# Nanobody mutations against a RelE/ParE family toxin

The surface this nanobody covers has two parts: strands that offer exposed backbone and charged side chains, and neighbouring helices that present a hydrophobic patch bordered by acidic residues. It belongs to a RelE/ParE family toxin from a type II toxin-antitoxin system.

Target sequence: MTYELEFSKNALKKFDKLNPQIAEQFIRKLEAILENPKIPKNKLSGSIDLYKIKLRSAGYRLVYKVKDDVVVVLVLDVDRRDSIYKSL

Starting nanobody sequence: EVQVVESGGGLVQPGGSLRLSCAASGFSDDLDGVNIGWYRQAPGNQHERVAIIKWYGIARYPDSVKGRFTISRDNAKNTGYLQMNSLKSEDTAVYYCAARQLLEGSPTYWGQGTQVTVSS

Folding the sequences together gives this model.
């Protein structure tokens, strides 16, 4: 069963402002999880249905919700992590 | 107003090819952030999705048409395409284009349908 991908208004606005290379990396990862989006190691602690995708080298993360009742993966937010203190 | 209009259907012999077009207009940002899909329905059957192309160009197909059908898009012309090769009698159906924005809760916009008939 393949889930449909949707974005909240907040997430879509932020996603549209991403560097194209970063956006492409997120798209590849999102597309890869749509057949089975409930990946336990990526589940947000204390949540029932929230998961994350990280681009560690680029310092970005994305949060999505799995809505089983409508078979949707809903992207809620995408943020740049501060990488100023990452070196070497 | 958003409009979705199919064209390119017709009568073709088995083994032949057709190219369907989907003109999608009226979106505020043209096809930016719009997924385009093709569905078909034969009499007495439910709709079957035969192709989808995502806003970044990623395409997916069911096994029934994989290798024979190719979906593409030309955002500059606000148009999606379905190239259908090696057509079989079981491909006979009304084909519908569907367009949907990424925003949560967005409706799916459907065309009127175009008939494809594969017959000798």
């Amino acid at each position: 069963m393949t889930y449909e991908l949707e974005f909240s208004k907040n997430a879509l606005k932020k996603f549209d402002k991403l560097n194209p290379q970063i956006a492409e990396q997120f798209i590849r990862k999102l597309e890869a999880i749509l057949e089975n989006p409930k990946i336990p190691k990526n589940k947000l602690s204390g949540s029932i249905d929230l998961y994350k995708i990280k681009l560690r080298s680029a310092g970005y993360r994305l949060v999505y919700k799995v809505k089983d009742d409508v078979v949707v993966v809903l992207v809620l937010d995408v943020d740049r992590r501060d990488s100023i203190y990452k070196s070497l | 107003e958003v409009q979705v209009v199919e064209s390119g259907g017709g009568l073709v012999q088995p083994g032949g090819s057709l190219r369907l077009s989907c003109a999608a207009s009226g979106f505020s940002d043209d096809l930016d952030g719009v997924n385009i899909g093709w569905y078909r329905q034969a009499p007495g059957n439910q709709h079957e999705r035969v192709a989808i192309i995502k806003w970044y160009g990623i395409a997916r197909y069911p096994d029934s048409v994989k290798g024979r059908f190719t979906i593409s898009r030309d955002n500059a012309k606000n148009t999606g395409y379905l190239q259908m090769n090696s057509l079989k009698s079981e491909d006979t159906a009304v084909y519908y284009c569907a367009a949907r924005q990424l925003l949560e809760g967005s409706p799916t916009y459907w065309g009127q349908g175009t008939q494809v008939t594969v017959s000798s």

Residues are numbered sequentially along each chain, not by an antibody scheme. Every structure here, and every gain, loss or tie, is computed rather than measured. Each round mutates the incumbent, the best design so far.

1. Binder W55, in CDR2, lies against target L5, F7 and I27. Does W55F favour binding or disfavour it? Disfavours it, by prediction. The variant cannot be placed reliably, so its contacts are unknown, but the smaller ring may fill this hydrophobic patch less well.

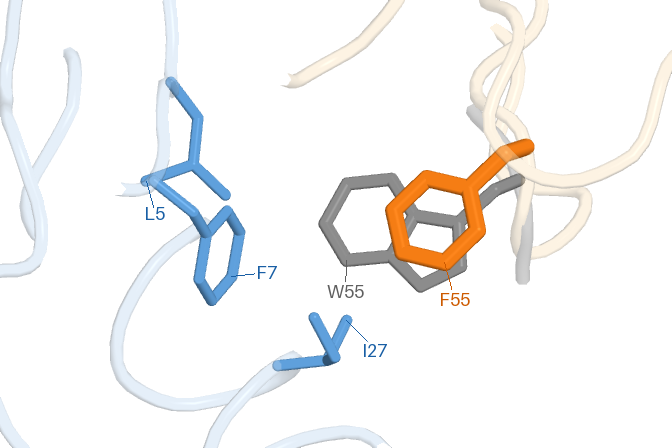
W55F beside target L5, F7 and I27, with the old side chain gray, the new one orange and target residues blue. Throughout, dashed lines are the polar contacts of just the one model drawn; the description keeps to bonds found in a majority of the models.

2. Binder E104, in CDR3, makes a backbone hydrogen bond with target F7, forms a salt bridge with K67 and touches L74. Would the E104L variant be a stronger or a weaker candidate for binding? Weaker, the prediction suggests. No dependable pose emerges. Leucine could suit target L74, but it has no charge to offer K67.

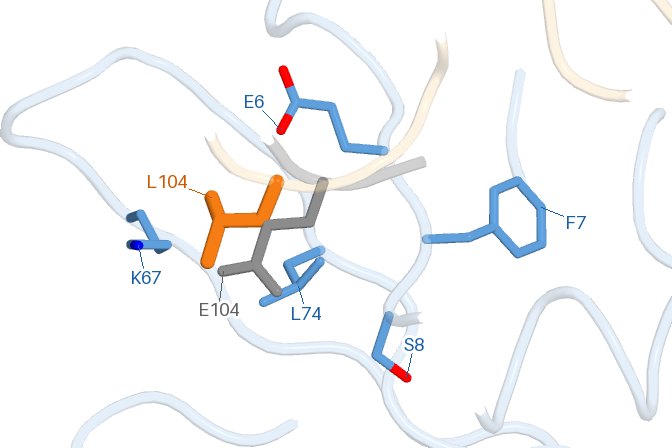
E104L with target E6, F7, S8, K67 and L74.

3. Binder Y56, in CDR2, rests on target I27. Does Y56T weaken or strengthen binding? It weakens predicted binding. The variant's placement is uncertain, though threonine is plausibly too short to cover the helix as the aromatic ring does.

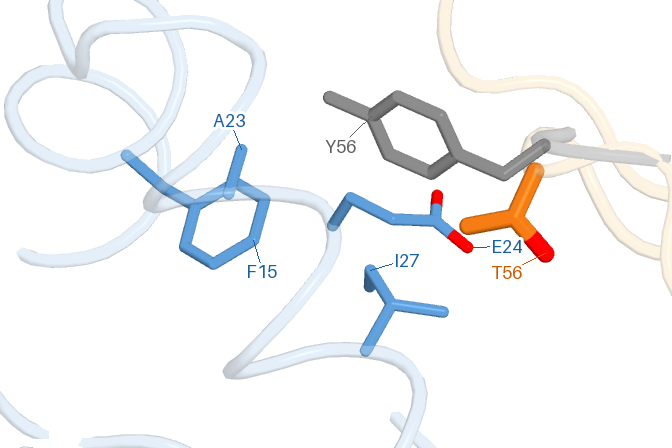
Y56T laid onto the earlier design's pose, near target F15, A23, E24 and I27.

4. Binder E104 still meets target F7, K67 and L74. Relative to the incumbent, is the E104D variant a tighter or a looser binder? Looser, as computed, and without a trustworthy pose. Aspartate keeps the charge but is one carbon shorter, which suggests that reach matters too.

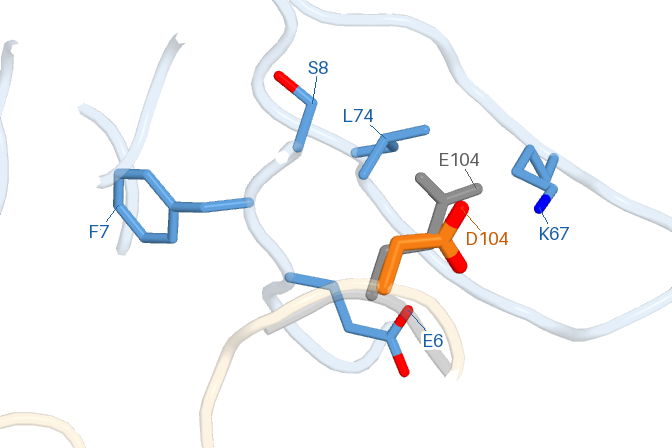
E104D among target E6, F7, S8, K67 and L74.

5. Binder L103, in CDR3, leans on target K9. For binding, is L103F an upgrade or a downgrade? A predicted downgrade, so the starting design remains the incumbent. The new contacts are unresolved, but a rigid ring may be too bulky here.

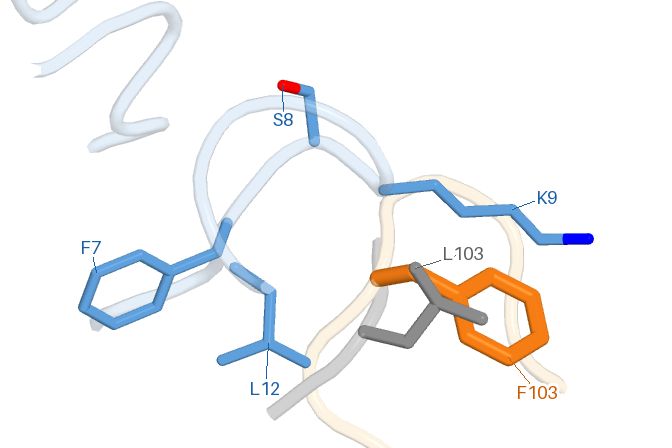
L103F beside target F7, S8, K9 and L12.

6. Binder L102, in CDR3, touches target F7 and hydrogen-bonds with it, backbone to backbone. Does L102V favour binding or disfavour it? It greatly favours predicted binding, and L102V is carried forward. Valine keeps these contacts and adds packing against target L12. Its beta-branched side chain prefers an extended backbone, which may help CDR3 lie along the target strand.

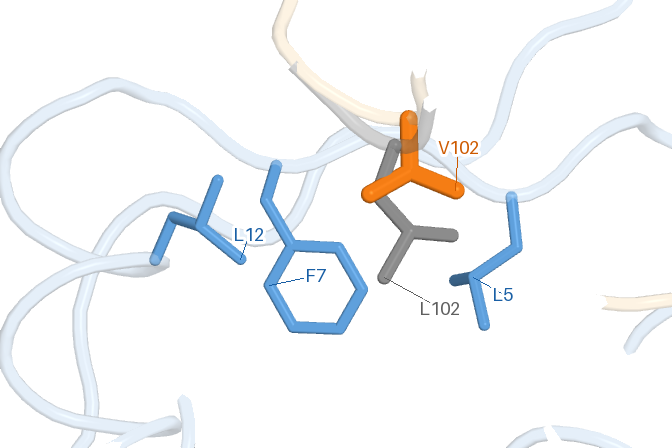
L102V with target L5, F7 and L12.

7. In the new incumbent, binder L103 touches target K9 and L12. Would L103F now make a stronger or a weaker candidate? Weaker, according to the prediction. Phenylalanine stays against target K9 but leaves L12. The ring fares worse in both backgrounds, consistent with limited room at this position.

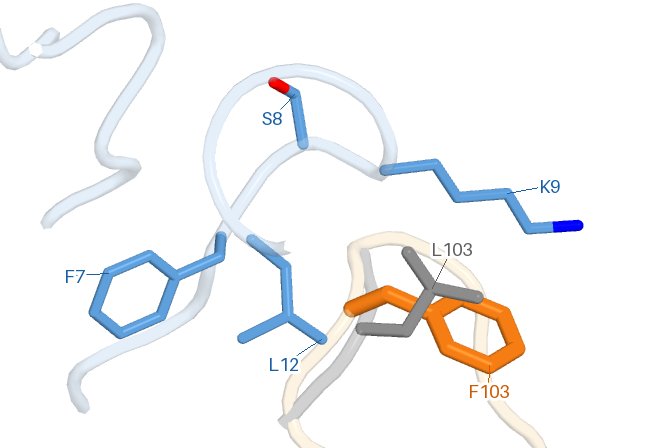
L103F near target F7, S8, K9 and L12.

8. Binder K54, in CDR2, forms a salt bridge with target E31. Does K54L weaken or strengthen binding? It weakens modelled binding. Leucine settles on target I27 instead, and binder Y56 loses the hydrogen bond it makes to E31 in the incumbent. Elsewhere, binder Y56 gains packing with target A23, binder R60 with target E31, and binder R100 gains a salt bridge to target E4. These additions apparently fail to repay the lost polar contacts around E31.

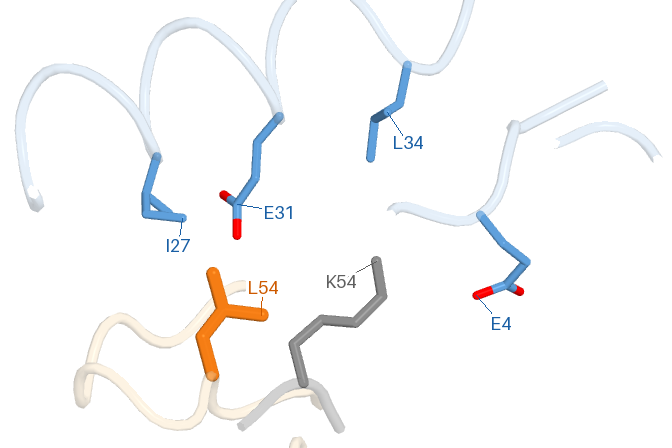
K54L with target E4, I27, E31 and L34.

9. Binder G105, in CDR3, only grazes target E6. Is the G105R variant a tighter or a looser binder than the incumbent? Far looser, by prediction, and no reliable pose results. Although an acidic neighbour might seem to invite arginine, the loop may need glycine's small size or backbone freedom.

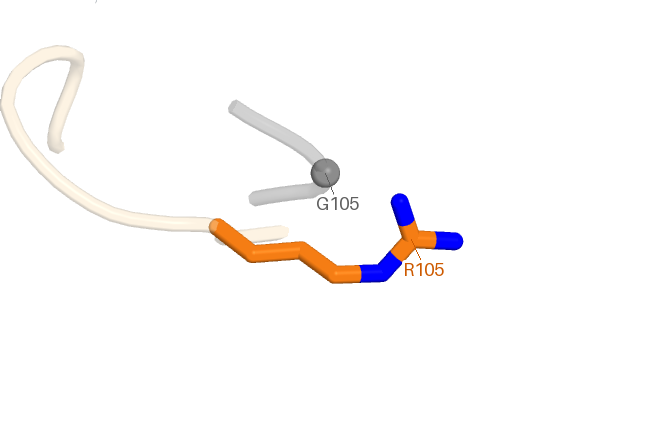
G105R laid onto the earlier design's pose, with no target residue close enough to draw.

10. With V102 in place, binder E104 retains its contacts to target F7, K67 and L74. Is E104D an upgrade or a downgrade in this setting? A computed downgrade. Aspartate preserves those interactions but sits close to the like charge of target E6, so repulsion is a likely cost of the shorter side chain.

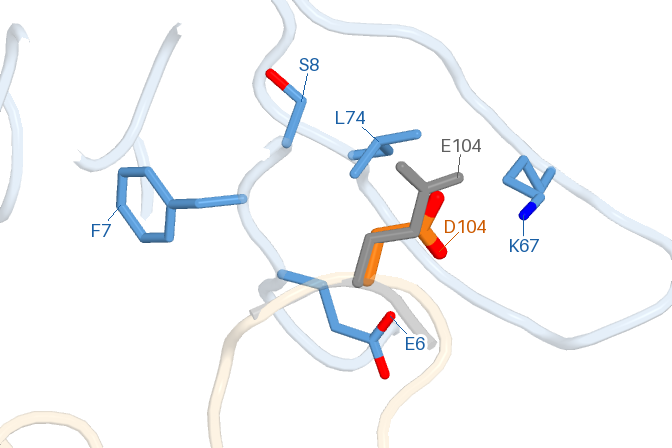
E104D beside target E6, F7, S8, K67 and L74.

11. Binder R100, in CDR3, makes a salt bridge with target E6. Does R100S favour binding or disfavour it? Disfavours it, as modelled. Serine finds no lasting contact with the target, probably because it has neither the length nor the charge to engage that glutamate.

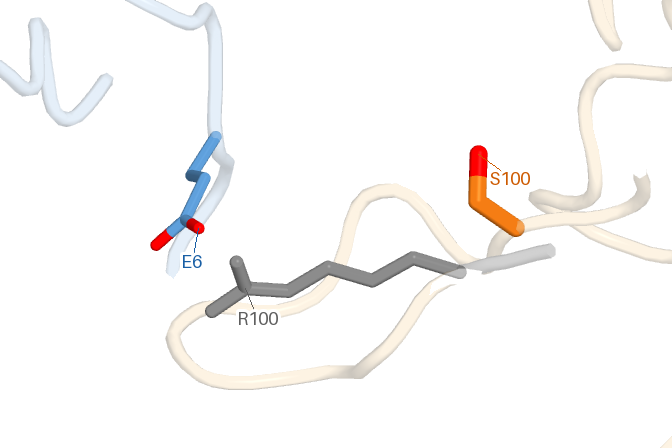
R100S with target E6.

12. Binder L103 still lies against target K9 and L12. Would the L103V variant be a stronger or a weaker candidate? Stronger, the prediction suggests, and L103V joins L102V in the incumbent. Valine touches only target K9, and binder E104 loses its salt bridge to target K67, so the contacts do not explain the gain. Since phenylalanine also gives up L12, valine's compact, strand-favouring shape may be what separates them.

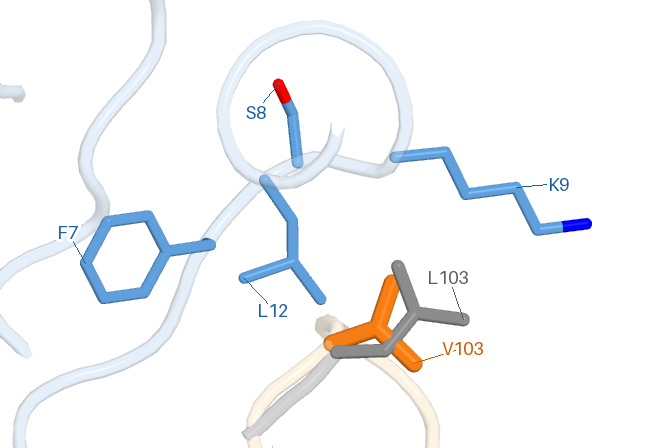
L103V among target F7, S8, K9 and L12.

13. Binder V102 pairs with the backbone of target F7 and nestles against F7 and L12. Does V102T weaken or strengthen binding? It strengthens predicted binding, so the incumbent now carries T102 and V103. Threonine keeps the same contacts, while binder W55 gains packing against target L12 and F15. Threonine preserves the beta branch, and the benefit may come indirectly from how W55 sits; no new hydrogen bond to the target accounts for it.

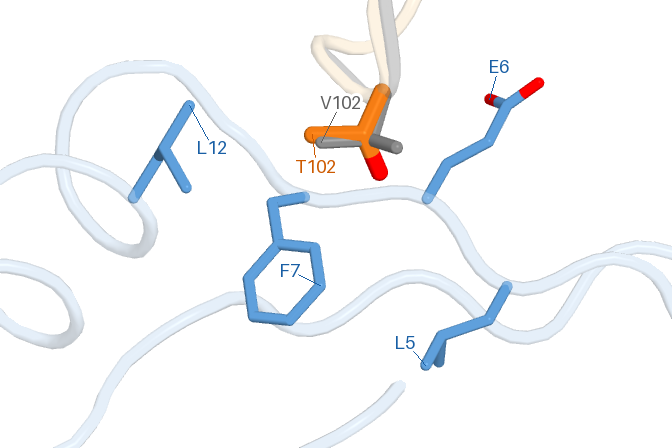
V102T with target L5, E6, F7 and L12.

14. Binder Y56 now covers target L5, I27 and E31 and hydrogen-bonds to E31. Is the Y56K variant tighter or looser than the incumbent? Much looser, as computed. Lysine trades all of this for contact with target F15. Binder I58 moves from target E31 to I27, which binder W55 also picks up, and binder D32 approaches the like charge of target D16. Losing the ring and its hydroxyl seems to shift the interface unfavourably.

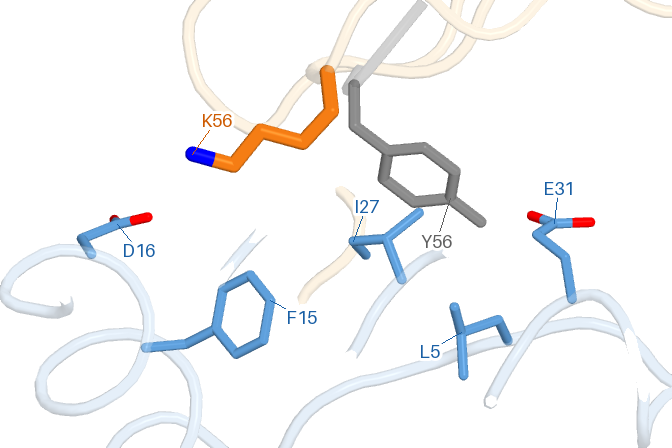
Y56K near target L5, F15, D16, I27 and E31.

15. Binder R60, in CDR2, forms salt bridges with target E31 and E35 and hydrogen-bonds to the E31 backbone. For binding, is R60K an upgrade or a downgrade? Neither; it is a predicted sideways move, and the incumbent keeps R60. Lysine retains only the bridge to target E31, while binder K54 loses its own. Positive charge near this acidic patch may matter more than the exact pairings.

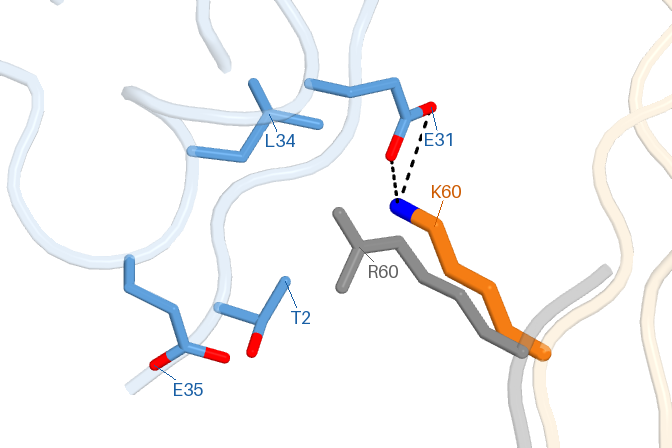
R60K with target T2, E31, L34 and E35.

16. In this incumbent, binder E104 again bridges to target K67, alongside its F7 backbone bond and L74 contact. Does E104G favour binding or disfavour it? Disfavours it, by prediction, so E104 stays. Glycine keeps just the backbone bond, and binder K54 loses its bridge to target E31. Backbone pairing alone appears unable to replace glutamate's packing and charge.

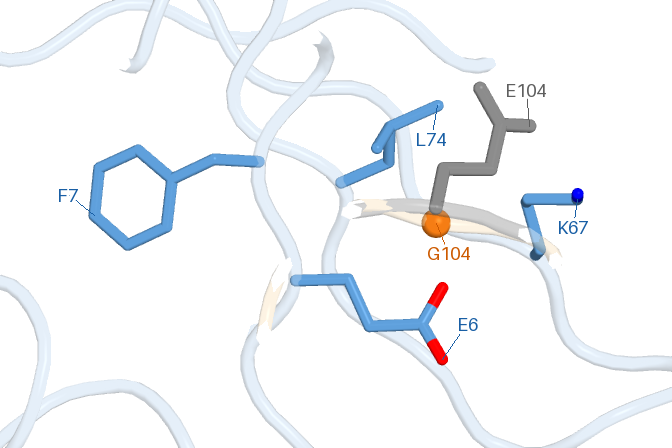
E104G beside target E6, F7, K67 and L74.

The best design overall is L102T+L103V relative to the start, and it is predicted to bind far better than the starting nanobody.

Final sequence: EVQVVESGGGLVQPGGSLRLSCAASGFSDDLDGVNIGWYRQAPGNQHERVAIIKWYGIARYPDSVKGRFTISRDNAKNTGYLQMNSLKSEDTAVYYCAARQTVEGSPTYWGQGTQVTVSS

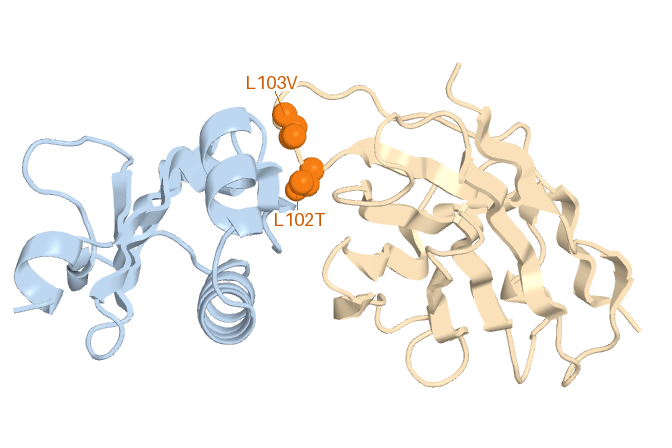
The whole final complex, with the target pale blue, the binder pale orange and the side chains of L102T+L103V as orange spheres.

Along the target's strand, the predictions favour a CDR3 that pairs with the F7 backbone through binder positions 102 and 104. Compact, beta-branched residues do best at 102 and 103, with threonine and valine respectively leading those tried. Around them, binder R100 supplies a long, positive partner for target E6, and binder E104 has the length and charge for target K67 and L74. Binder framework residue R49 pairs with target E4, though its importance is untested.

Over the helices, the predictions favour large aromatics in CDR2: binder W55 against target F7, L12 and F15, and binder Y56 against target L5, I27 and E31. They also favour positive charge near target E31, with lysine at binder position 54 and either arginine or lysine at 60. In the binder, they argue against a smaller ring at 55, losing the ring at 56, extra bulk at 103, arginine in place of G105, shortening or neutralising E104, and removing the charge at 54 or 100.